# Swapping residues in a nanobody against a TfoX/Sxy family protein

The target is a bacterial TfoX/Sxy family protein.

Target sequence: MAYSEELASRIRAALAHREAVTEKRMFGGLTFLVGGRMSCGVLRDDLVLRVSGQDYEEALAHPHARPMDFTGEPMKGFLYIGLEGYQRQEDLQRWLAQALAYVDAAPPKRTSRRPARKSPGGIAPRPT

Starting nanobody, numbered sequentially along the chain: EVQLVESGGGLVQAGGSLRLSCVASGIGYRLKNAAWYRQPPGNERDWVATILGSKTDSADSVKGRFTVSRDNAKNTLYLQMNSLEPEDTATYYCWDIENDIWGQGTLVTVSS

Co-folded model of the target and the binder:
């Protein structure tokens, strides 16, 4: 397993009341999709987050936050949070709220036909 | 304005192959970190494969059968689908991860 099962369990608990949550293994980690859109995940001991572009700069300023540079350069809107940054439950809840705000506030853009349904993004649901 | 346009879908018999294309267009627009998703009839979109930089991964259900790749010169994402099964029947969508832009989809139907 290339991801913290303890963190994964804490995320599952935090998302227990959300509909349309699925888990997918990606790149050796675990990704949580909400309505088919990538919201958060776990890679080793790091929390992975997708946040809005508006929240991204402020989130990067936090201790233990760093850009997701898996590709050799930062991916906009994606962060890793190190263990110390989510160790306290209130800190984890705060991070997850930003990830959920992203998937809740950004309906799938119309780039194609719709509806319905709801789907993904890697994870996001849609094109439109 | 930017667009993603998928093509290459169609009807194929089980065991067959198809290659899907997703052409990205727009002034100055380069498709970089991208994914393929699919939506089976009556179901939600589900993850198929992702390319991040030069690294790729795919869902367990298609691993070994589907390969995602990108041709930077043509600004095009590909999905090579081999050993197709009826369960692969879906509309396939291309997704620009960072810009959160989706294509319109291309239908793949796999008959028994």
């Amino acid at each position: 397993m290339a991801y913290s099962e303890e963190l994964a369990s804490r995320i599952r608990a935090a998302l227990a009341h959300r509909e349309a949550v699925t888990e997918k293994r990606m790149f050796g980690g675990l990704t949580f999709l909400v309505g088919g859109r990538m919201s958060c995940g776990v890679l080793r001991d790091d929390l992975v987050l997708r946040v809005s572009g508006q929240d991204y700069e402020e989130a990067l300023a936090h201790p233990h936050a760093r850009p997701m540079d898996f590709t050799g350069e930062p991916m906009k809107g994606f962060l890793y949070i190190g263990l110390e940054g989510y160790q306290r439950q209130e800190d984890l809840q705060r991070w997850l709220a930003q990830a959920l705000a992203y998937v809740d506030a950004a309906p799938p853009k119309r780039t194609s036909r719709r509806p319905a349904r709801k789907s993904p993004g890697g994870i996001a649901p849609r094109p439109t | 304005e930017v667009q993603l346009v998928e093509s290459g879908g169609g009807l194929v018999q089980a065991g067959g192959s198809l290659r899907l294309s997703c052409v990205a267009s727009g002034i100055g627009y380069r498709l970089k970190n991208a994914a393929w998703y699919r939506q089976p009839p009556g179901n939600e979109r589900d993850w198929v494969a992702t390319i991040l930089g030069s690294k790729t991964d795919s869902a367990d259900s298609v691993k070994g059968r589907f390969t995602v790749s990108r041709d930077n010169a043509k600004n095009t994402l590909y999905l090579q689908m081999n050993s197709l099964e009826p369960e692969d029947t879906a509309t396939y969508y291309c997704w620009d991860i960072e810009n959160d832009i989706w294509g319109q989809g291309t239908l793949v139907t796999v008959s028994s």

All structures and outcomes here come from computation, not laboratory measurement.

## Design 1: D100F

Asp100, in the binder's CDR3 loop, forms a salt bridge with target Arg37 and a hydrogen bond with target Tyr102. Per the model, D100F probably impairs recognition severely.

Phenylalanine rests against target Arg37 and Pro107, the binder shifts, and its Glu98 loses a hydrogen bond. Packing apparently cannot replace the polar bonds. The starting nanobody remains the current lead.

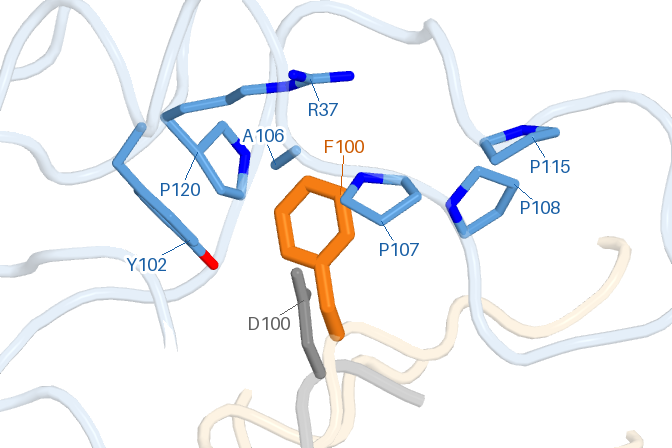
D100F near target Arg37, Tyr102 and Pro107, with the old side chain gray, the new one orange and target residues blue. These views use one predicted model apiece and draw its polar contacts as dashes; only those that persist from model to model count as bonds in the text.

## Design 2: L52M and E98T

Leu52 in CDR2 touches target Phe27, Phe70 and Met75. Glu98 in CDR3 meets target Met75 and hydrogen-bonds to the Lys76 backbone. Put simply, these swaps are predicted to make the binder stick far less tightly.

The binder moves, with Met52 keeping leucine's partners and Thr98 merely touching target Lys76. The missing hydrogen bond may matter, although neither swap is isolated.

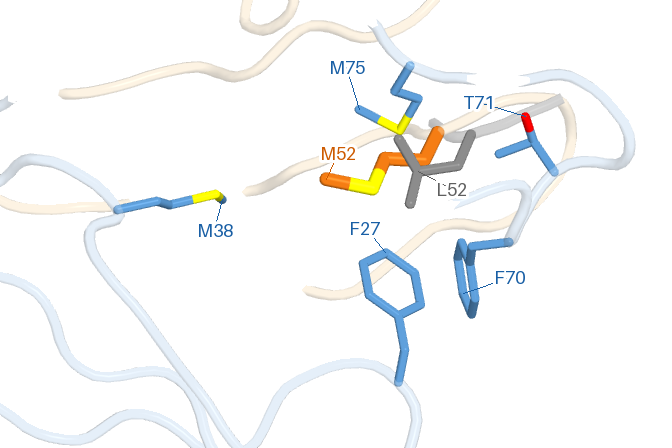
L52M near target Phe27, Phe70 and Met75.

## Design 3: G53L and K55R

In CDR2, Gly53 grazes target Thr71, while Lys55 lies against target Phe70 and hydrogen-bonds to its backbone. Following these swaps, the binder is expected to bind about as tightly as the current lead.

In a shifted pose, Leu53 meets target Thr71, and Arg55 touches target Phe27 and Phe70 without the hydrogen bond. Gains and losses may cancel. Neither swap is kept.

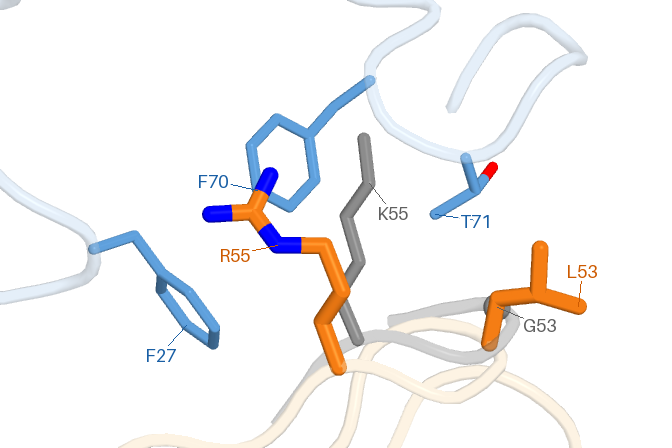
G53L and K55R near target Phe27, Phe70 and Thr71.

## Design 4: D57T and I97L

Asp57 in CDR2 touches target Phe27 and hydrogen-bonds to its backbone. Ile97 in CDR3 contacts target Phe78 and bonds through its own backbone to target Arg50. Predicted binding strength seems lower than for the current lead.

The binder shifts, Thr57 adding contact with target Met26 and Leu97 with target Met38. The extra packing may not repay the loss of Asp57's hydrogen bond.

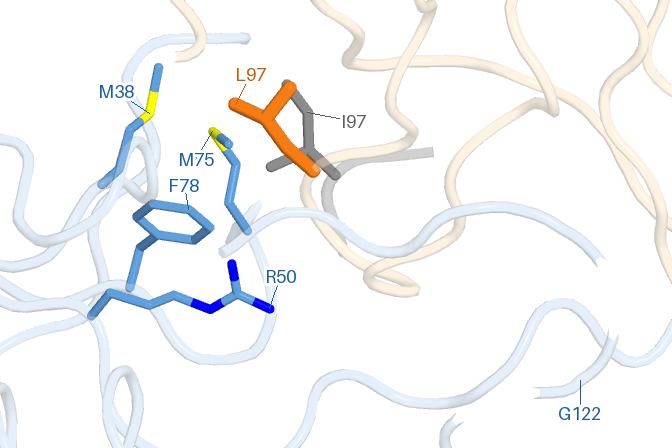
I97L near target Met38, Arg50 and Phe78.

## Design 5: K55R and D57N

Binder Lys55 and Asp57 hydrogen-bond to the target backbone at Phe70 and Phe27, respectively. Modelled binding trails that of the current lead by a wide margin.

The pose changes and both bonds disappear, though packing persists. Since K55R is tolerated in design 3, suspicion falls on D57N, which preserves aspartate's shape but removes its charge.

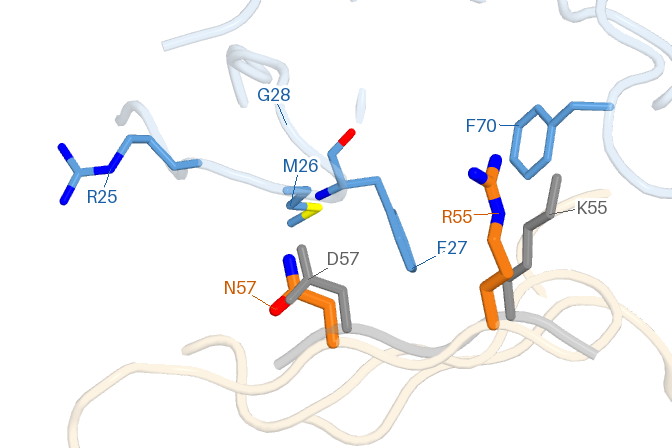
K55R and D57N near target Phe27 and Phe70.

## Design 6: L52R and I97F

Binder Leu52 sits among target Phe27, Phe70 and Met75, while Ile97 meets target Phe78 and Arg50. Per the model, this pair probably impairs recognition greatly.

No reliable bound structure emerges. A charge in a hydrophobic patch or an oversized ring could each be responsible.

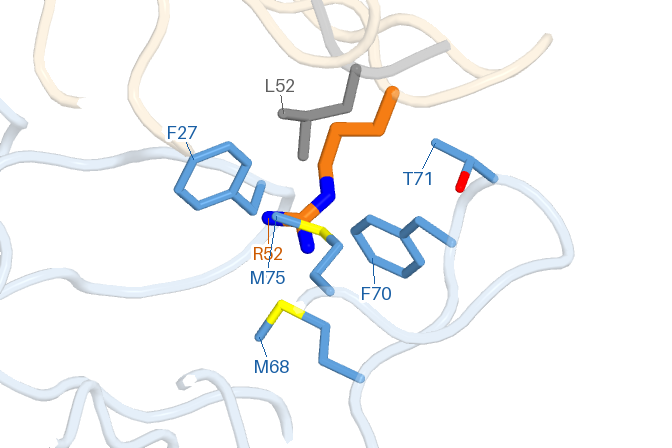
L52R near target Phe27, Phe70 and Met75.

## Design 7: K32R and D57T

Lys32 in CDR1 forms a salt bridge with target Glu73, and Asp57 bonds to the target's Phe27 backbone. The swaps are predicted to make the binder stick much less tightly.

The complex is too uncertain to interpret. Arginine retains its position's charge whereas threonine does not, which tentatively implicates D57T.

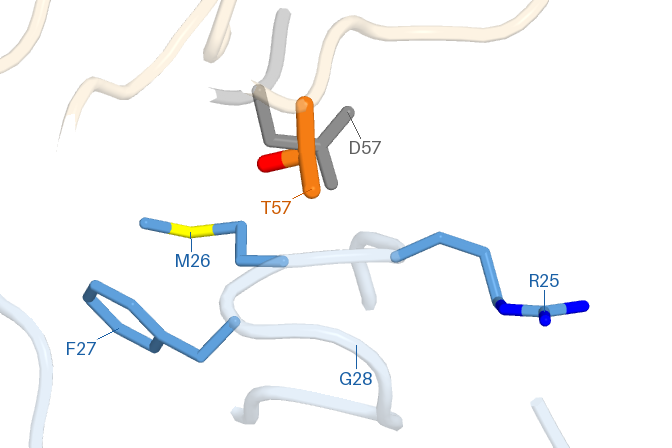
D57T near target Met26 and Phe27.

## Design 8: W95F

Trp95 in CDR3 only brushes target Arg50. Following W95F, the binder is expected to bind more tightly.

Phe95 just reaches target Arg37, and the binder shifts, its Arg45 leaving target Pro127. These contacts do not explain the gain, though a smaller side chain may let the loop settle better. This design becomes the current lead.

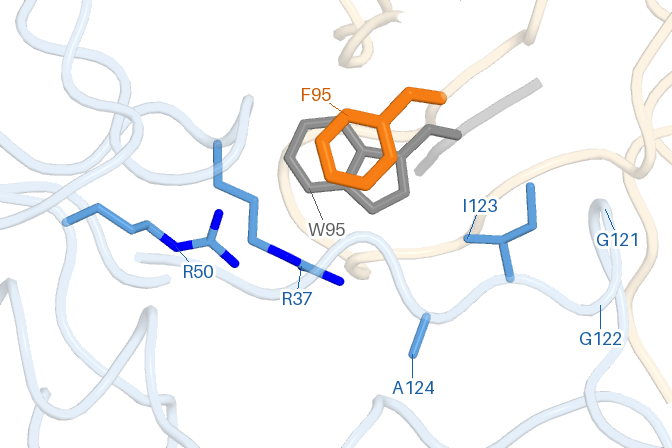
W95F near target Arg37 and Arg50.

## Design 9: L52R and I97V

Binder Leu52 contacts target Phe27, Phe70 and Met75, and Ile97 engages target Phe78 and Arg50. Computed binding strength seems far lower than for the current lead.

In an altered pose, Arg52 keeps the same neighbours, while Val97 retains the backbone bond but loses target Phe78. Both a charge among nonpolar groups and a shortened hydrophobic side chain are plausible costs.

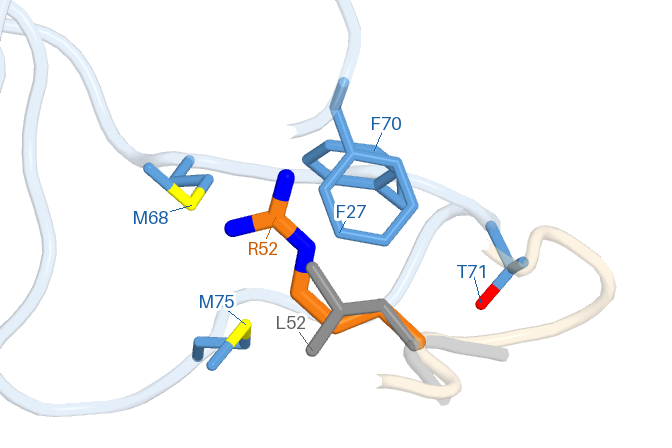
L52R beside target Phe27, Phe70 and Met75.

## Design 10: L52A and F95L

Binder Leu52 spans target Phe27, Phe70 and Met75, whereas Phe95 scarcely meets target Arg37. Predicted binding surpasses that of the current lead.

The binder repositions, with Ala52 touching only target Phe70 and Leu95 having no stable partner. Less bulk may help the surrounding interface fit, but neither swap can be credited alone. Both are carried forward in the current lead.

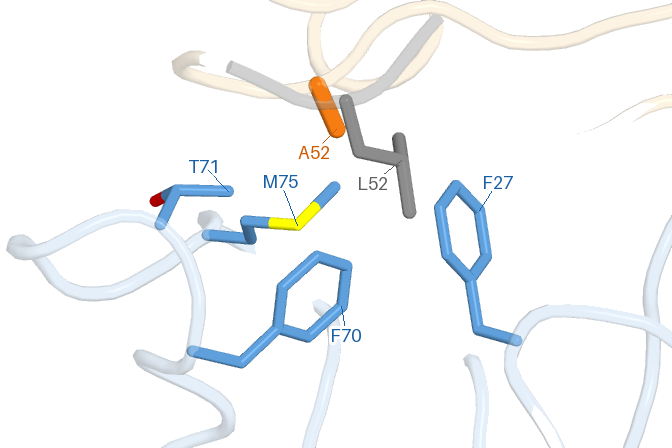
L52A near target Phe27, Phe70 and Met75.

## Design 11: D100Y

Binder Asp100 pairs with target Arg37, bonds to Tyr102 and now also touches Pro108. Per the model, D100Y probably damages recognition badly.

The binder cannot be placed with confidence. As in design 1, a neutral ring seems a poor substitute for a carboxylate facing arginine.

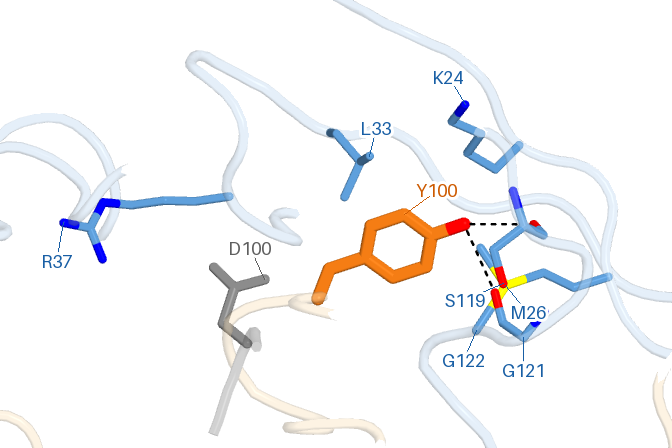
D100Y with target Lys24, Met26, Leu33 and Arg37.

## Design 12: K32L and I101A

Binder Lys32 pairs with target Glu73, while Ile101 in CDR3 skims target Arg110. Put simply, the swaps loosen the binder's predicted hold.

Neither new residue keeps a consistent target contact. The lost salt bridge is the likelier cause, although I101A may contribute.

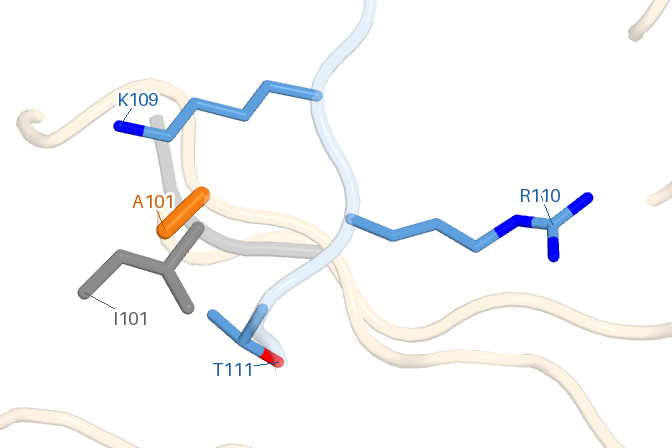
I101A near target Lys109, Arg110 and Thr111.

## Design 13: A52Q and K55I

In the current lead, Ala52 and Lys55 both rest on target Phe70. After these swaps, the binder is expected to bind less tightly.

Both positions keep that contact, while Gln52 adds target Met75 and Ile55 adds target Phe27. The contacts alone do not explain the decline, though partly burying glutamine's polar amide could be costly.

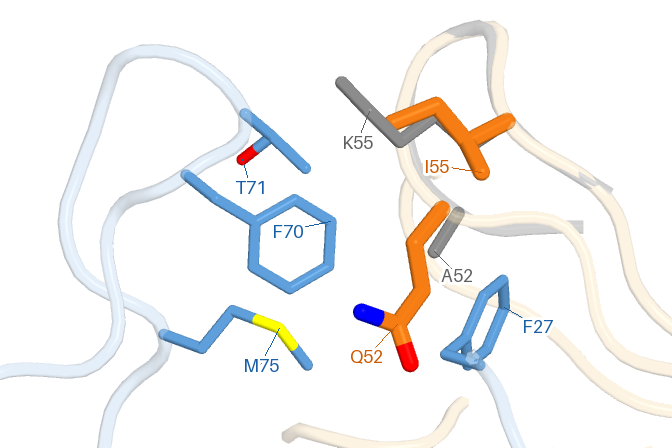
A52Q and K55I near target Phe27, Phe70 and Met75.

## Design 14: D57M

Binder Asp57 lies against target Phe27 and bonds to its backbone. Predicted binding strength for D57M seems far below that of the current lead.

Methionine touches target Met26 and Phe27 but makes no hydrogen bond. This single swap supports the inference that losing aspartate also hurts designs 4, 5 and 7.

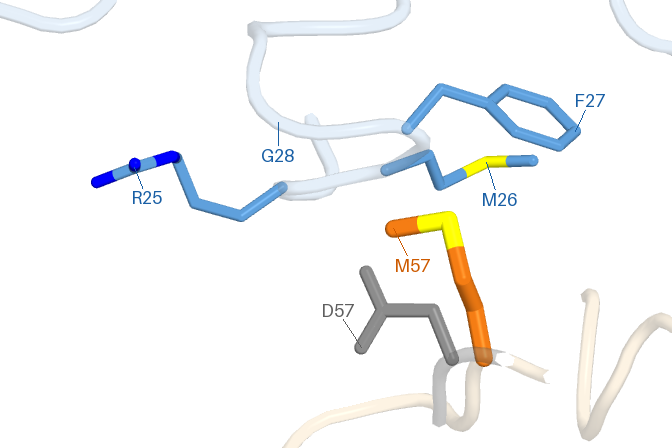
D57M near target Met26 and Phe27.

## Design 15: D100R

Binder Asp100 engages target Arg37, Tyr102 and Pro108. Computed binding by the D100R variant falls far behind that of the current lead.

No dependable pose results. Reversing the charge probably turns attraction to target Arg37 into repulsion.

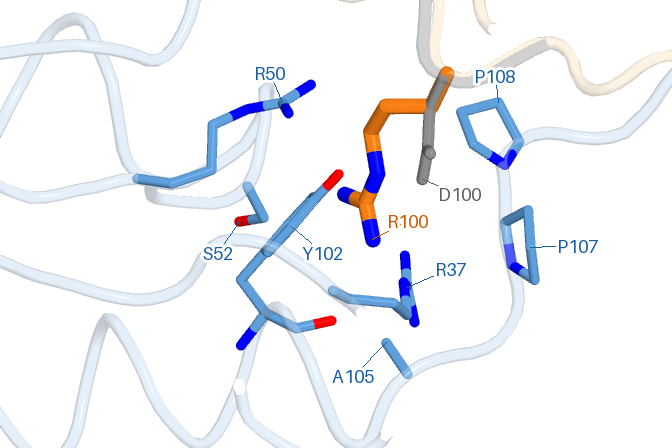
D100R, laid onto the earlier design's pose, near target Arg37, Tyr102 and Pro108.

## Design 16: E98L

Binder Glu98 touches target Met75, hydrogen-bonds to the Lys76 backbone and bonds through its own backbone to target Arg50. Per the model, E98L probably impairs recognition sharply.

The bound arrangement is uncertain. Leucine's side chain cannot accept a hydrogen bond, so losing the link to target Lys76, as in design 2, is a plausible cause.

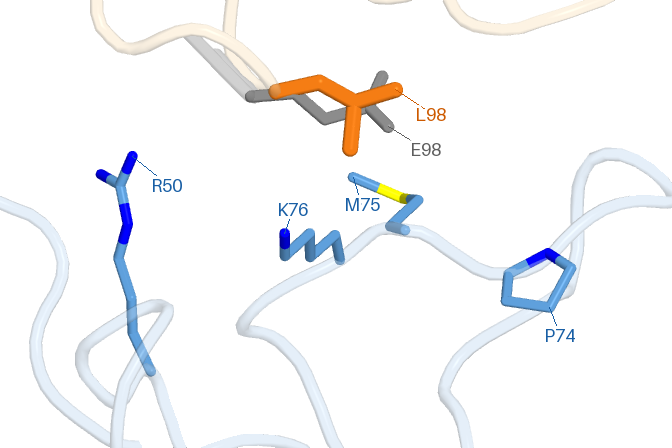
E98L near target Arg50, Met75 and Lys76.

## Design 17: K32Y and D57Y

Binder Lys32 pairs with target Glu73, and Asp57 bonds to the target's Phe27 backbone. The two tyrosines are predicted to make the binder stick far less tightly.

There is no trustworthy structure to inspect. Replacing both charges with bulky rings probably removes two polar anchors at once.

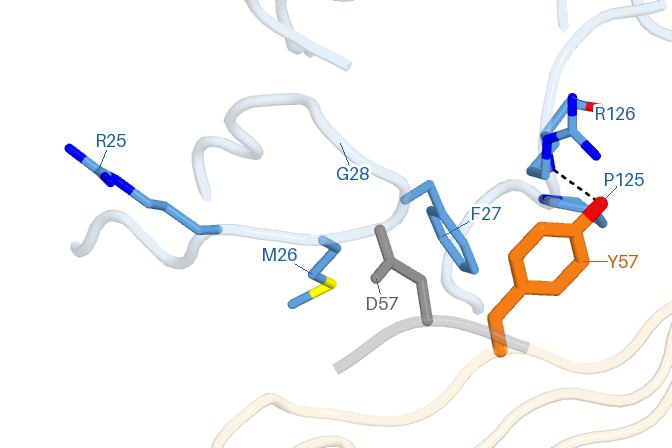
D57Y near target Met26, Phe27 and Gly28.

## Design 18: N33Y

Asn33 in CDR1 sits against target Met75. Following N33Y, the binder is expected to bind much less tightly.

Tyr33 keeps that contact and gains hydrogen bonds to target Thr71 and Glu73. However, the binder moves, separating Ala52 from target Phe70 and Asp100 from target Pro108. The large ring seems to gain local bonds at the expense of overall fit.

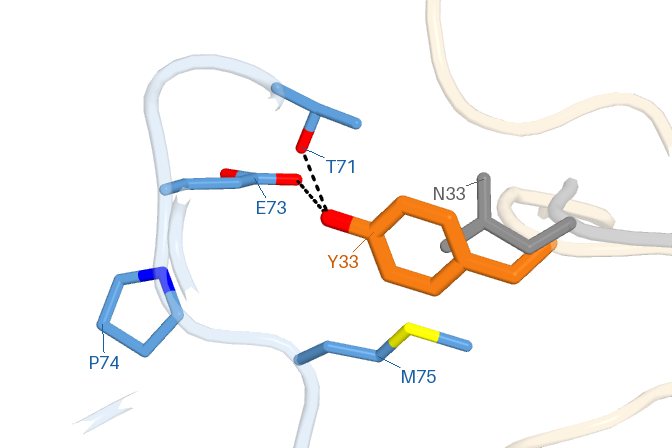
N33Y near target Thr71, Glu73 and Met75.

## What this target wants from a binder

The best design overall is design 10, which differs from the start by L52A and W95L and has a confidently predicted interface.

Final sequence: EVQLVESGGGLVQAGGSLRLSCVASGIGYRLKNAAWYRQPPGNERDWVATIAGSKTDSADSVKGRFTVSRDNAKNTLYLQMNSLEPEDTATYYCLDIENDIWGQGTLVTVSS

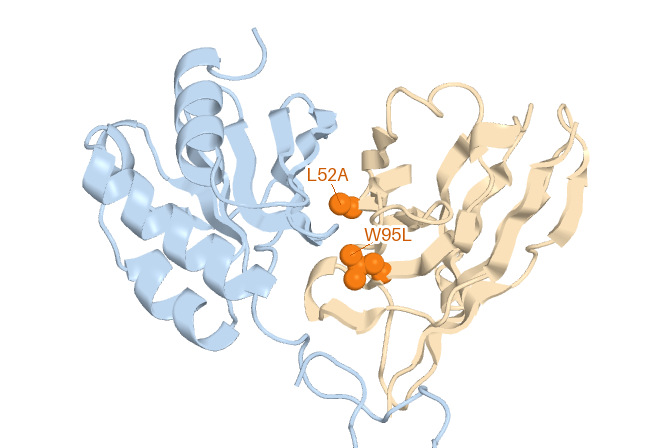
The final complex, with the target pale blue, the binder pale orange and the changed side chains, Ala52 and Leu95, as orange spheres.

The predictions favor three acidic binder residues: Asp57 for the target's Phe27 backbone, Glu98 for its Lys76 backbone, and Asp100 for its Arg37 and Tyr102. Single swaps at each greatly weaken predicted binding. Paired swaps suggest, less firmly, keeping Lys32 opposite target Glu73 and Ile97 against target Phe78.

Around these anchors, the predictions favor modest bulk in the binder: alanine at 52 together with leucine at 95, and asparagine over tyrosine at 33. They disfavor trading a charged anchor for hydrophobic packing, and the designs with arginine or glutamine at 52 also fare poorly, though always alongside another swap. On this target, added contacts seem to count for less than preserving the polar anchors and the fit around them.